# Mutating a minibinder against a large polyvalent protein associated domain-containing protein

The target is a large polyvalent protein associated domain-containing protein from Oscillospiraceae, possibly a single domain of it. The binder is a 68-residue minibinder. Every structure and outcome here is computed, not measured in an assay.

Target sequence: MKFTPEQKEILCSMLEHRRFPVVRFELHREDDPKHWKIERNYIYMTAPADSDELVAARSEALCTLMEQGVIFIDYTIHTWVQGDYDVYYHSKLYENLCHTMLQQANSPQTEYDLPYMRKGYVSFTPVFLRRLPRQQDPYESQHAE

Starting design: QKISERLLKRILLMIKHLRAQNGEDDDDDDELFEAIKKSDQPIEDIEKILDTNPVMFAGIRAFLKLLQ

Structure prediction before any mutation:
């Protein structure tokens, strides 16, 4: 199977870390917990200044890998490793989301009033894990691609 | 720096929900927020709250700097 550079980056991170943090930006209404939408999904950042183009390419890579059954993202987590999401809170993307919502305070009634950063982890699917070489000897990294 | 009553309420709402989302809400928050709404220096009072979790509140702090 041939992978793009962003897909290779994601797969390499999964092999090294078992899982890694991603986020989804949501917009909510304070007075109606059923009224919310996804503003931007499948966000993977490694530095707060990551460009919008890099983040978009990574989002496409995540989406493609999920469609292929290689990875899944669990957005239902209730606990996380301290520091895993610091890059997202410090990002320009999140700053802009917060600024937009706060600037709406001086405007007529809007549909959404709360930004929400939904925390998630990317993992390999069980089906894909069974396809990984279980019999790899210690010299797997020497295998020519 | 002057801050509209509507903007102040929105900032306090975001603080409350961020704290709740992270399991850090406090029974005293509503009383504190009502005191801040009546404060002579609400921006200074908000900044003290933001200092309790600089990471979680980074977006709000960045917005306050734009008001300067």
């Amino acid at each position: 199977m041939k992978f793009t550079p962003e897909q290779k980056e994601i797969l390499c991170s999964m092999l090294e870390h078992r899982r890694f943090p991603v986020v989804r930006f949501e917009l909510h209404r304070e007075d109606d917990p059923k009224h919310w939408k996804i503003e931007r999904n499948y966000i993977y950042m490694t530095a707060p200044a990551d460009s919008d183009e890099l983040v978009a390419a990574r989002s496409e890579a995540l989406c493609t890998l999920m469609e292929q059954g290689v990875i899944f993202i669990d957005y239902t987590i209730h606990t996380w490793v301290q520091g895993d999401y610091d890059v997202y809170y410090h990002s320009k993307l999140y700053e802009n989301l917060c600024h937009t919502m706060l600037q709406q305070a001086n405007s007529p009634q809007t549909e959404y009033d709360l930004p929400y950063m939904r925390k998630g982890y990317v993992s390999f699917t069980p089906v894909f894990l069974r396809r990984l070489p279980r019999q790899q000897d210690p010299y797997e990294s020497q295998h020519a691609e | 720096q002057k801050i509209s009553e509507r903007l102040l309420k929105r900032i306090l709402l975001m603080i409350k929900h961020l704290r709740a989302q992270n399991g850090e809400d406090d029974d005293d928050d509503d009383e504190l927020f009502e005191a801040i709404k009546k404060s002579d220096q609400p921006i200074e009072d908000i900044e003290k709250i933001l200092d309790t979790n600089p990471v979680m509140f980074a977006g709000i702090r960045a917005f306050l700097k734009l008001l300067q």

The starting design sits on the target mainly through helices 1 and 4. Just before helix 1, binder S4 hydrogen-bonds to target N106. Within that helix, R6 and R10 bond to the target backbone, while L7, R10 and M14 gather around target L102. Further along, binder L13 and H17 lie against target E30 and L114, Q21 rests on target Y116, and N22 bonds to target K119. Binder V55, in a loop, meets target D86 and Y89. On helix 4, A62, F63 and L66 line the target helix that carries E95 and H99.

Each mutant is made from, and compared with, the best design so far, called the parent sequence.

1. The Q21->F, V55->Y mutant is predicted to be a far weaker binder than the parent sequence. Aromatic rings replace the glutamine against target Y116 and the valine against target D86 and Y89. Crowding is plausible, but the mutant cannot be placed reliably on the target, and the two effects cannot be separated.

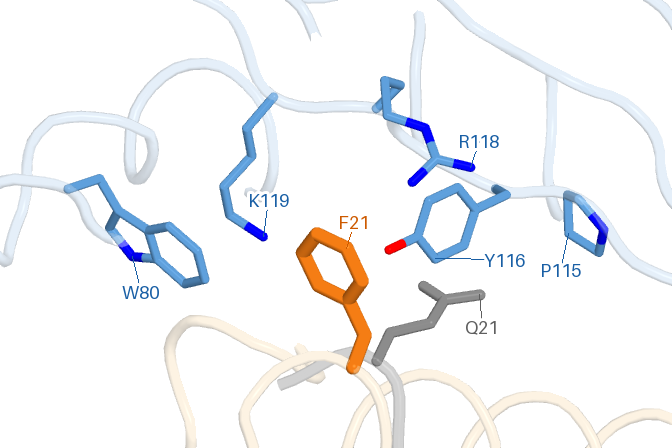
Q21->F beside target W80, P115, Y116, R118 and K119, with the old side chain gray, the new one orange and target residues blue. Here and below, any dashes link polar atoms that lie close in one sampled model; the discussion ignores those that don't recur across predictions.

2. According to the prediction, R6->W makes the binder worse at holding the target. Arginine's hydrogen bonds to the backbone of target A105 and S107 give way to a ring lying against A105 and N106. Binder R10 also gains a salt bridge and a backbone bond with target D113 but leaves L102, so the bulky ring may disturb nearby packing.

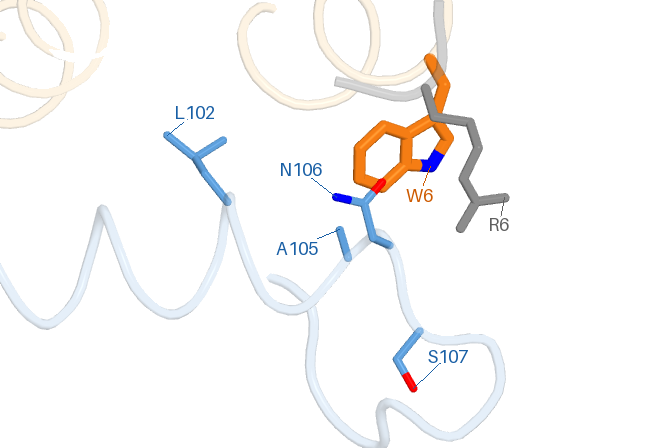
R6->W with target L102, A105, N106 and S107.

3. Introducing L13->K is expected to lower binding to the target. On helix 1, leucine touches both target E30 and L114. Lysine forms a salt bridge with E30 but loses L114, which suggests that the charge pair does not repay the lost hydrophobic contact.

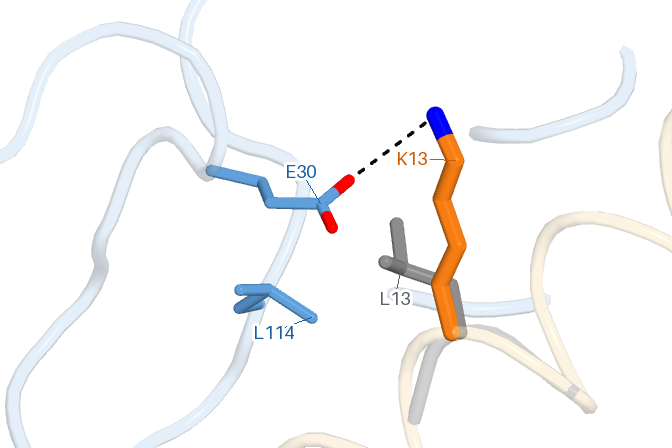
L13->K with target E30 and L114.

4. The R6->N mutant is predicted to keep roughly the affinity of the parent sequence, and is not carried forward. The short asparagine only grazes target A105 and makes neither of arginine's backbone bonds. Those bonds therefore seem to contribute little.

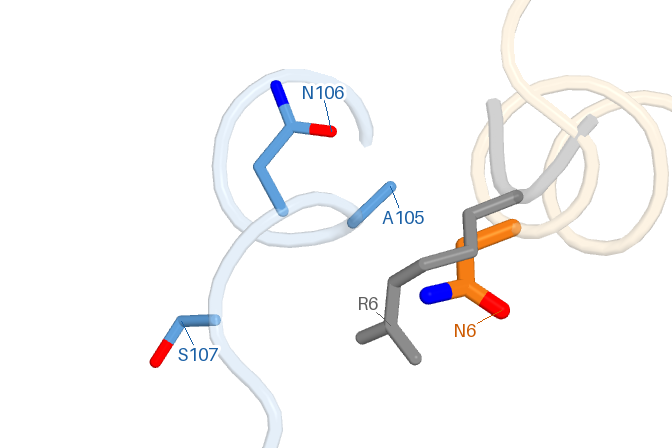
R6->N with target A105, N106 and S107.

5. The L13->Y mutant is modelled as a weaker binder than the parent sequence. Tyrosine keeps leucine's partners, target E30 and L114, while binder R10 leaves target L102 and forms salt bridges with E30 and D113. The larger, more polar ring may fit less well, though the contacts give no clear cause.

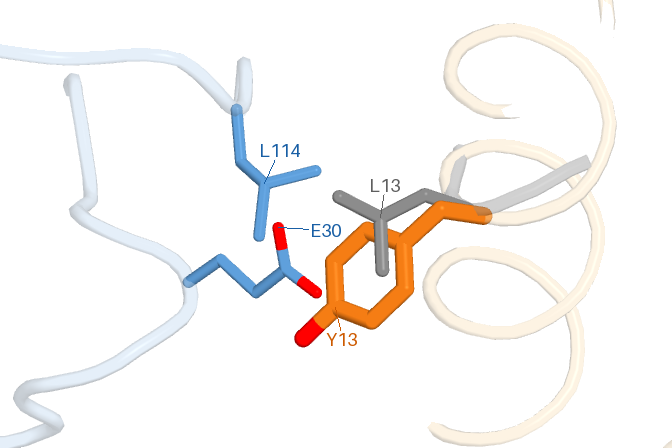
L13->Y with target E30 and L114.

6. According to the prediction, V55->M makes the binder far worse at holding the target. Methionine keeps target D86 but trades Y89 for H90. Elsewhere, hydrogen bonds from binder R6 to target S107 and from binder N22 to target K119 disappear. A longer side chain in this loop may shift how the whole binder sits.

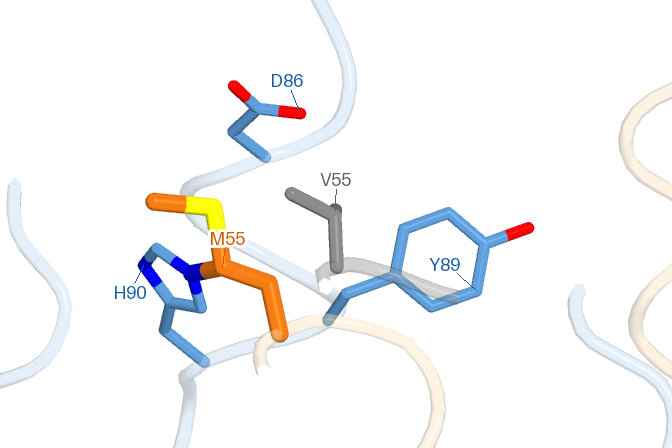
V55->M with target D86, Y89 and H90.

7. Introducing L13->Y and H17->M together is predicted to lower binding sharply. Both original residues cover target E30 and L114, and the mutant has no dependable docked structure. L13->Y is already unfavorable alone, and replacing the neighboring histidine ring with a flexible chain probably adds to the harm.

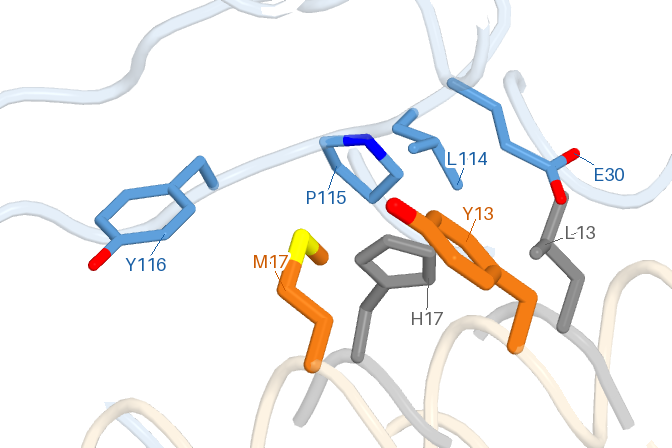
L13->Y and H17->M with target E30, L114, P115 and Y116.

8. The L7->R, M14->R mutant is expected to lose much of its affinity for the target. In the parent, L7 touches target L102, and M14 nestles among target C98, L102 and P115. Charged side chains are likely a poor match for this nonpolar patch, but the mutant's placement is uncertain and neither mutation can be blamed alone.

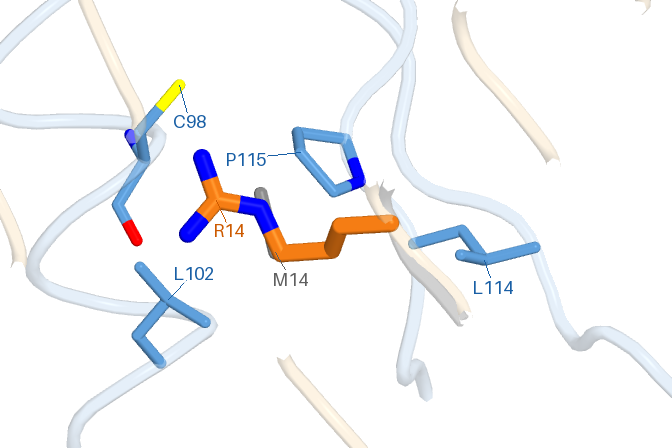
M14->R, overlaid on the parent's pose, with target C98, L102, L114 and P115.

9. The L66->Q mutant is about the same as the parent sequence in predicted binding, and is not kept. On helix 4, leucine's packing against target H99 becomes a hydrogen bond from glutamine. Histidine can accept either kind of partner, and the exchange appears even.

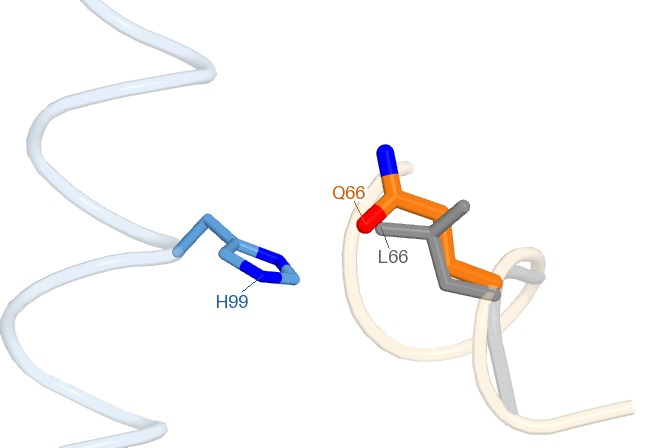
L66->Q with target H99.

10. According to the prediction, V55->H makes the binder worse at holding the target. Histidine keeps target D86 and hydrogen-bonds to H90, leaving target Y89 to binder M56. Binder R10 also gains bonds to target D113. The new contacts may be outweighed by the cost of fitting a ring where a compact valine sits.

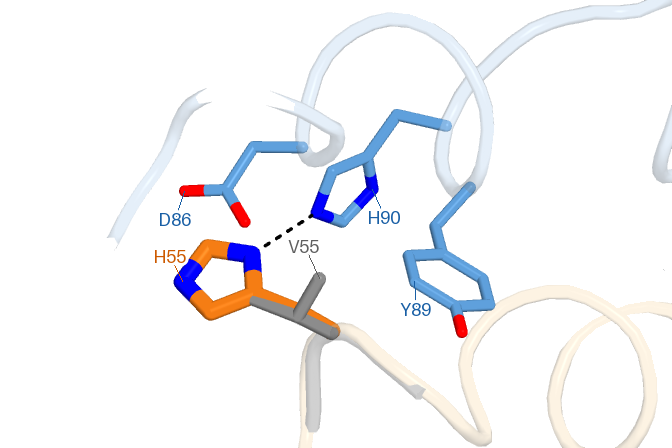
V55->H with target D86, Y89 and H90.

11. Introducing Q21->N is computed to lower binding to the target. The shorter amide still rests on target Y116 and now hydrogen-bonds to it, while binder M56 picks up target Y89. These contacts do not explain the decline.

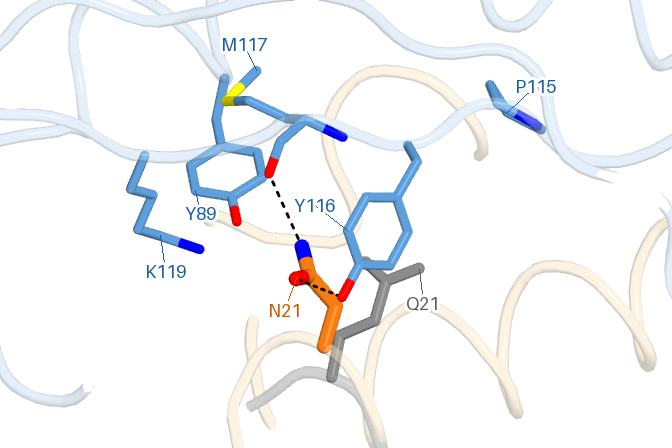
Q21->N with target Y89, P115, Y116, M117 and K119.

12. The L7->E mutant is predicted to lose affinity for the target. Glutamate hydrogen-bonds to target N106 but gives up leucine's contact with target L102. Covering that hydrophobic side chain seems to be worth more than a polar bond at the edge of the patch.

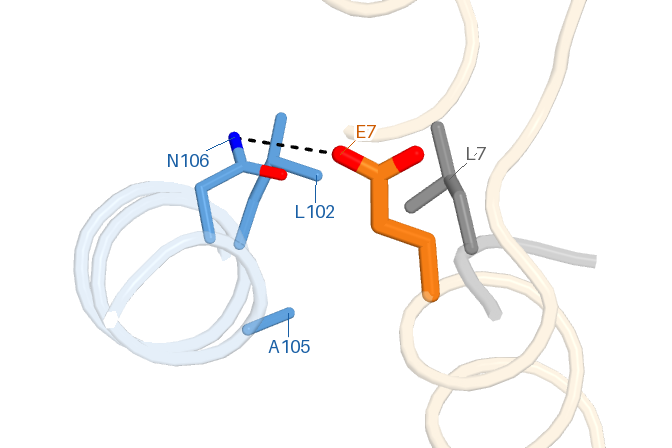
L7->E with target L102, A105 and N106.

13. The R6->T mutant is modelled as binding about as well as the parent sequence, which stays unchanged. Threonine leans on target A105 without arginine's backbone bonds. Taken with the asparagine and tryptophan mutants, this suggests that position 6 tolerates small polar residues better than a large aromatic one.

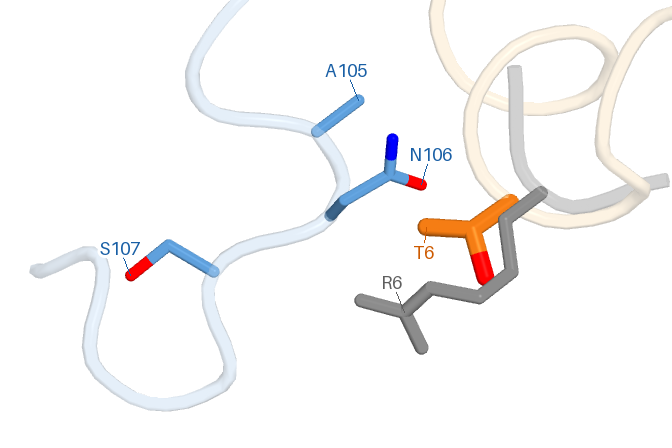
R6->T with target A105, N106 and S107.

14. According to the prediction, L18->I with V55->T makes the binder better at holding the target. Position 18, on helix 1, only brushes target Y94 before and after. Threonine, close to valine in shape, keeps target D86 and Y89 and adds packing and a hydrogen bond with H90. Binder Q21 gains a bond to the backbone of target P115, and the backbone of binder G59 gains one to target H99. Binder R6 exchanges its bond to target S107 for packing on A105, and binder R10 leaves target L102. The contacts point toward threonine, but neither mutation is tested alone. Both enter the parent sequence.

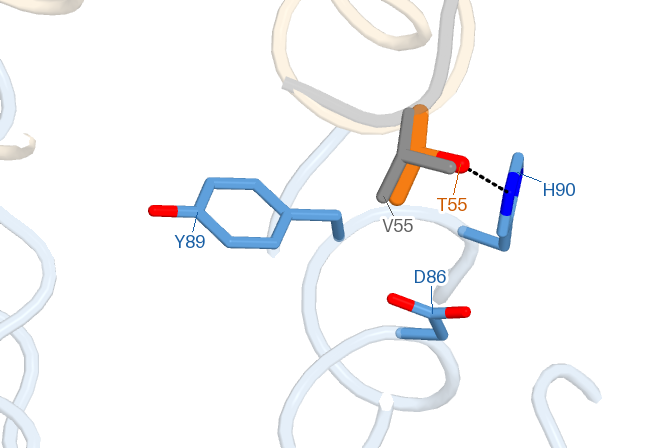
V55->T with target D86, Y89 and H90.

15. Introducing S4->Y is expected to lower binding greatly. In the current parent, this loop serine only skims target N106, and tyrosine finds no stable partner on the target. The contacts cannot account for so large a loss.

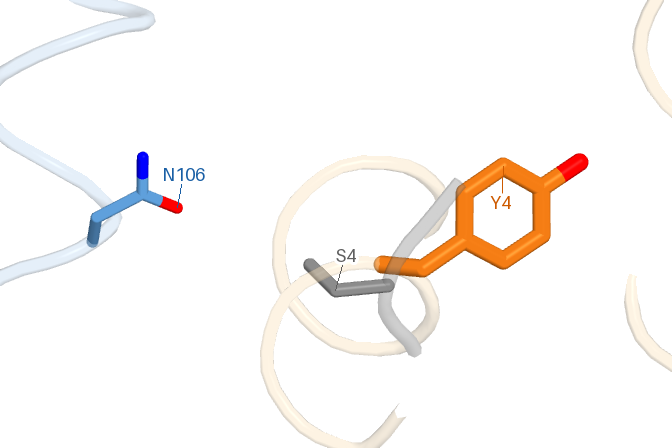
S4->Y with target N106.

16. The R10->L mutant is predicted to lose a great deal of affinity. In the parent, this helix 1 arginine lies against target A105 and D113, holding D113 by both a salt bridge and a backbone hydrogen bond. Leucine's side chain can form neither, which may be why no convincing bound arrangement emerges.

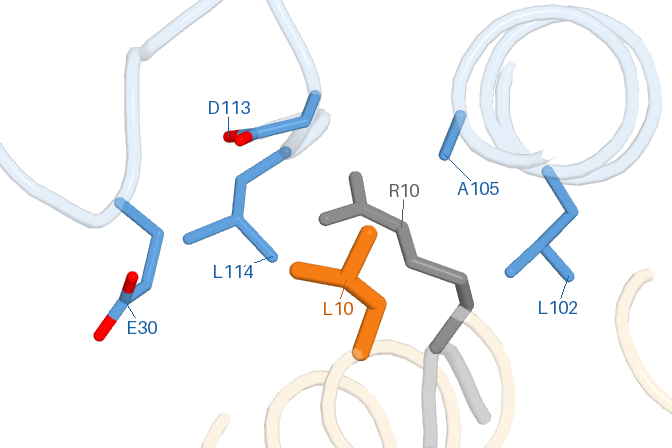
R10->L with target E30, L102, A105, D113 and L114.

17. The A62->M, L66->Q mutant is computed to be a weaker binder than the parent sequence. Helix 4 keeps its partners: position 62 still meets target E95, and position 66 remains at the fringe of target H99. Because L66->Q alone is neutral in the earlier parent, methionine's bulk is the likelier cause, though this is not isolated.

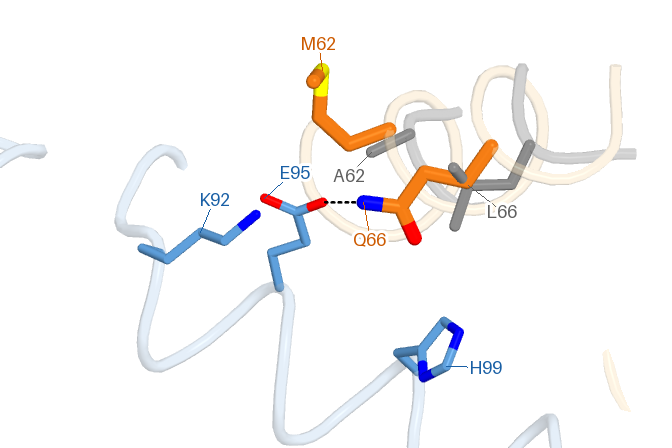
A62->M and L66->Q with target K92, E95 and H99.

18. According to the prediction, Q21->E makes the binder better at holding the target. Glutamate stays on target Y116 and gives up glutamine's bond to the P115 backbone. In return it packs against target M117 and hydrogen-bonds to the M117 backbone and to Y89. A carboxylate can accept bonds from both a backbone NH and a tyrosine hydroxyl, and glutamate may have reach that asparagine lacks. Binder R10 regains target L102, while binder T55 and G59 lose target Y89 and H99, respectively. The mutation joins the parent sequence.

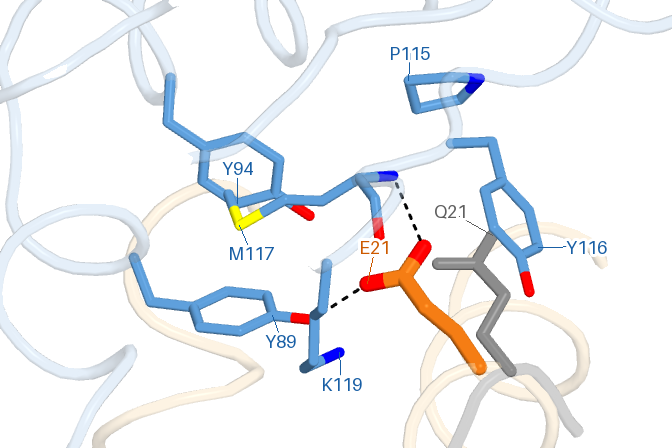
Q21->E with target Y89, Y94, P115, Y116, M117 and K119.

19. Introducing G59->P is predicted to raise binding to the target. Glycine, early in helix 4, makes only glancing contact with target Y89, Y94, E95 and C98. Proline settles against Y94, E95 and C98, and the backbone bond to target H99 returns. Binder M56 also gains target Y89, and binder R6 gains target N106. Proline often disrupts helices but is better tolerated near their start, and here it probably fills a gap while stiffening the backbone. This mutation is kept.

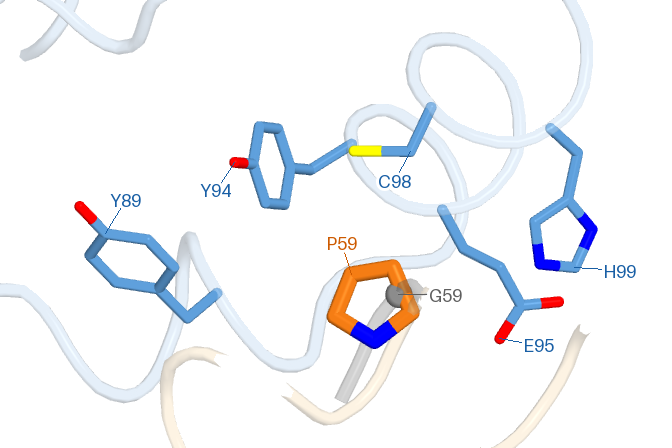
G59->P with target Y89, Y94, E95, C98 and H99.

The best design carries L18->I, Q21->E, V55->T and G59->P. It is predicted to bind far better than the starting design, and its interface is modelled with confidence.

Final design: QKISERLLKRILLMIKHIRAENGEDDDDDDELFEAIKKSDQPIEDIEKILDTNPTMFAPIRAFLKLLQ

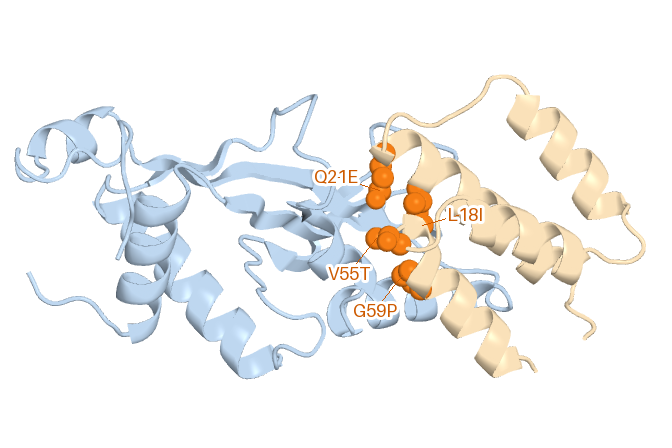
The final complex, with the target pale blue, the binder pale orange and the side chains that differ from the start as orange spheres.

Against this target, the predictions favor a helix 1 with nonpolar L7 and M14 around target L102, leucine at 13 and histidine at 17 over target L114, and arginine at 10 beside target D113. Further along, they favor glutamate at 21 to bond with target Y89 and the M117 backbone, next to binder N22, which reaches target Y89 and K119. On the other side of the interface, the favored design has a compact threonine at 55 bonding to target H90 and proline at 59 against target Y94, E95 and C98. It keeps a small alanine at 62, and F63 against target H99 and L102.

Binder positions 6 and 66 accept the polar replacements tried, without gain. The predictions disfavor trading hydrophobic contact for charge at 7 or 13, replacing arginine with leucine at 10, shortening the side chain at 21, and placing bulky residues at 4, 6, 13, 55 and probably 62. Added hydrogen bonds and salt bridges appear to help only when the side chain also fits its site.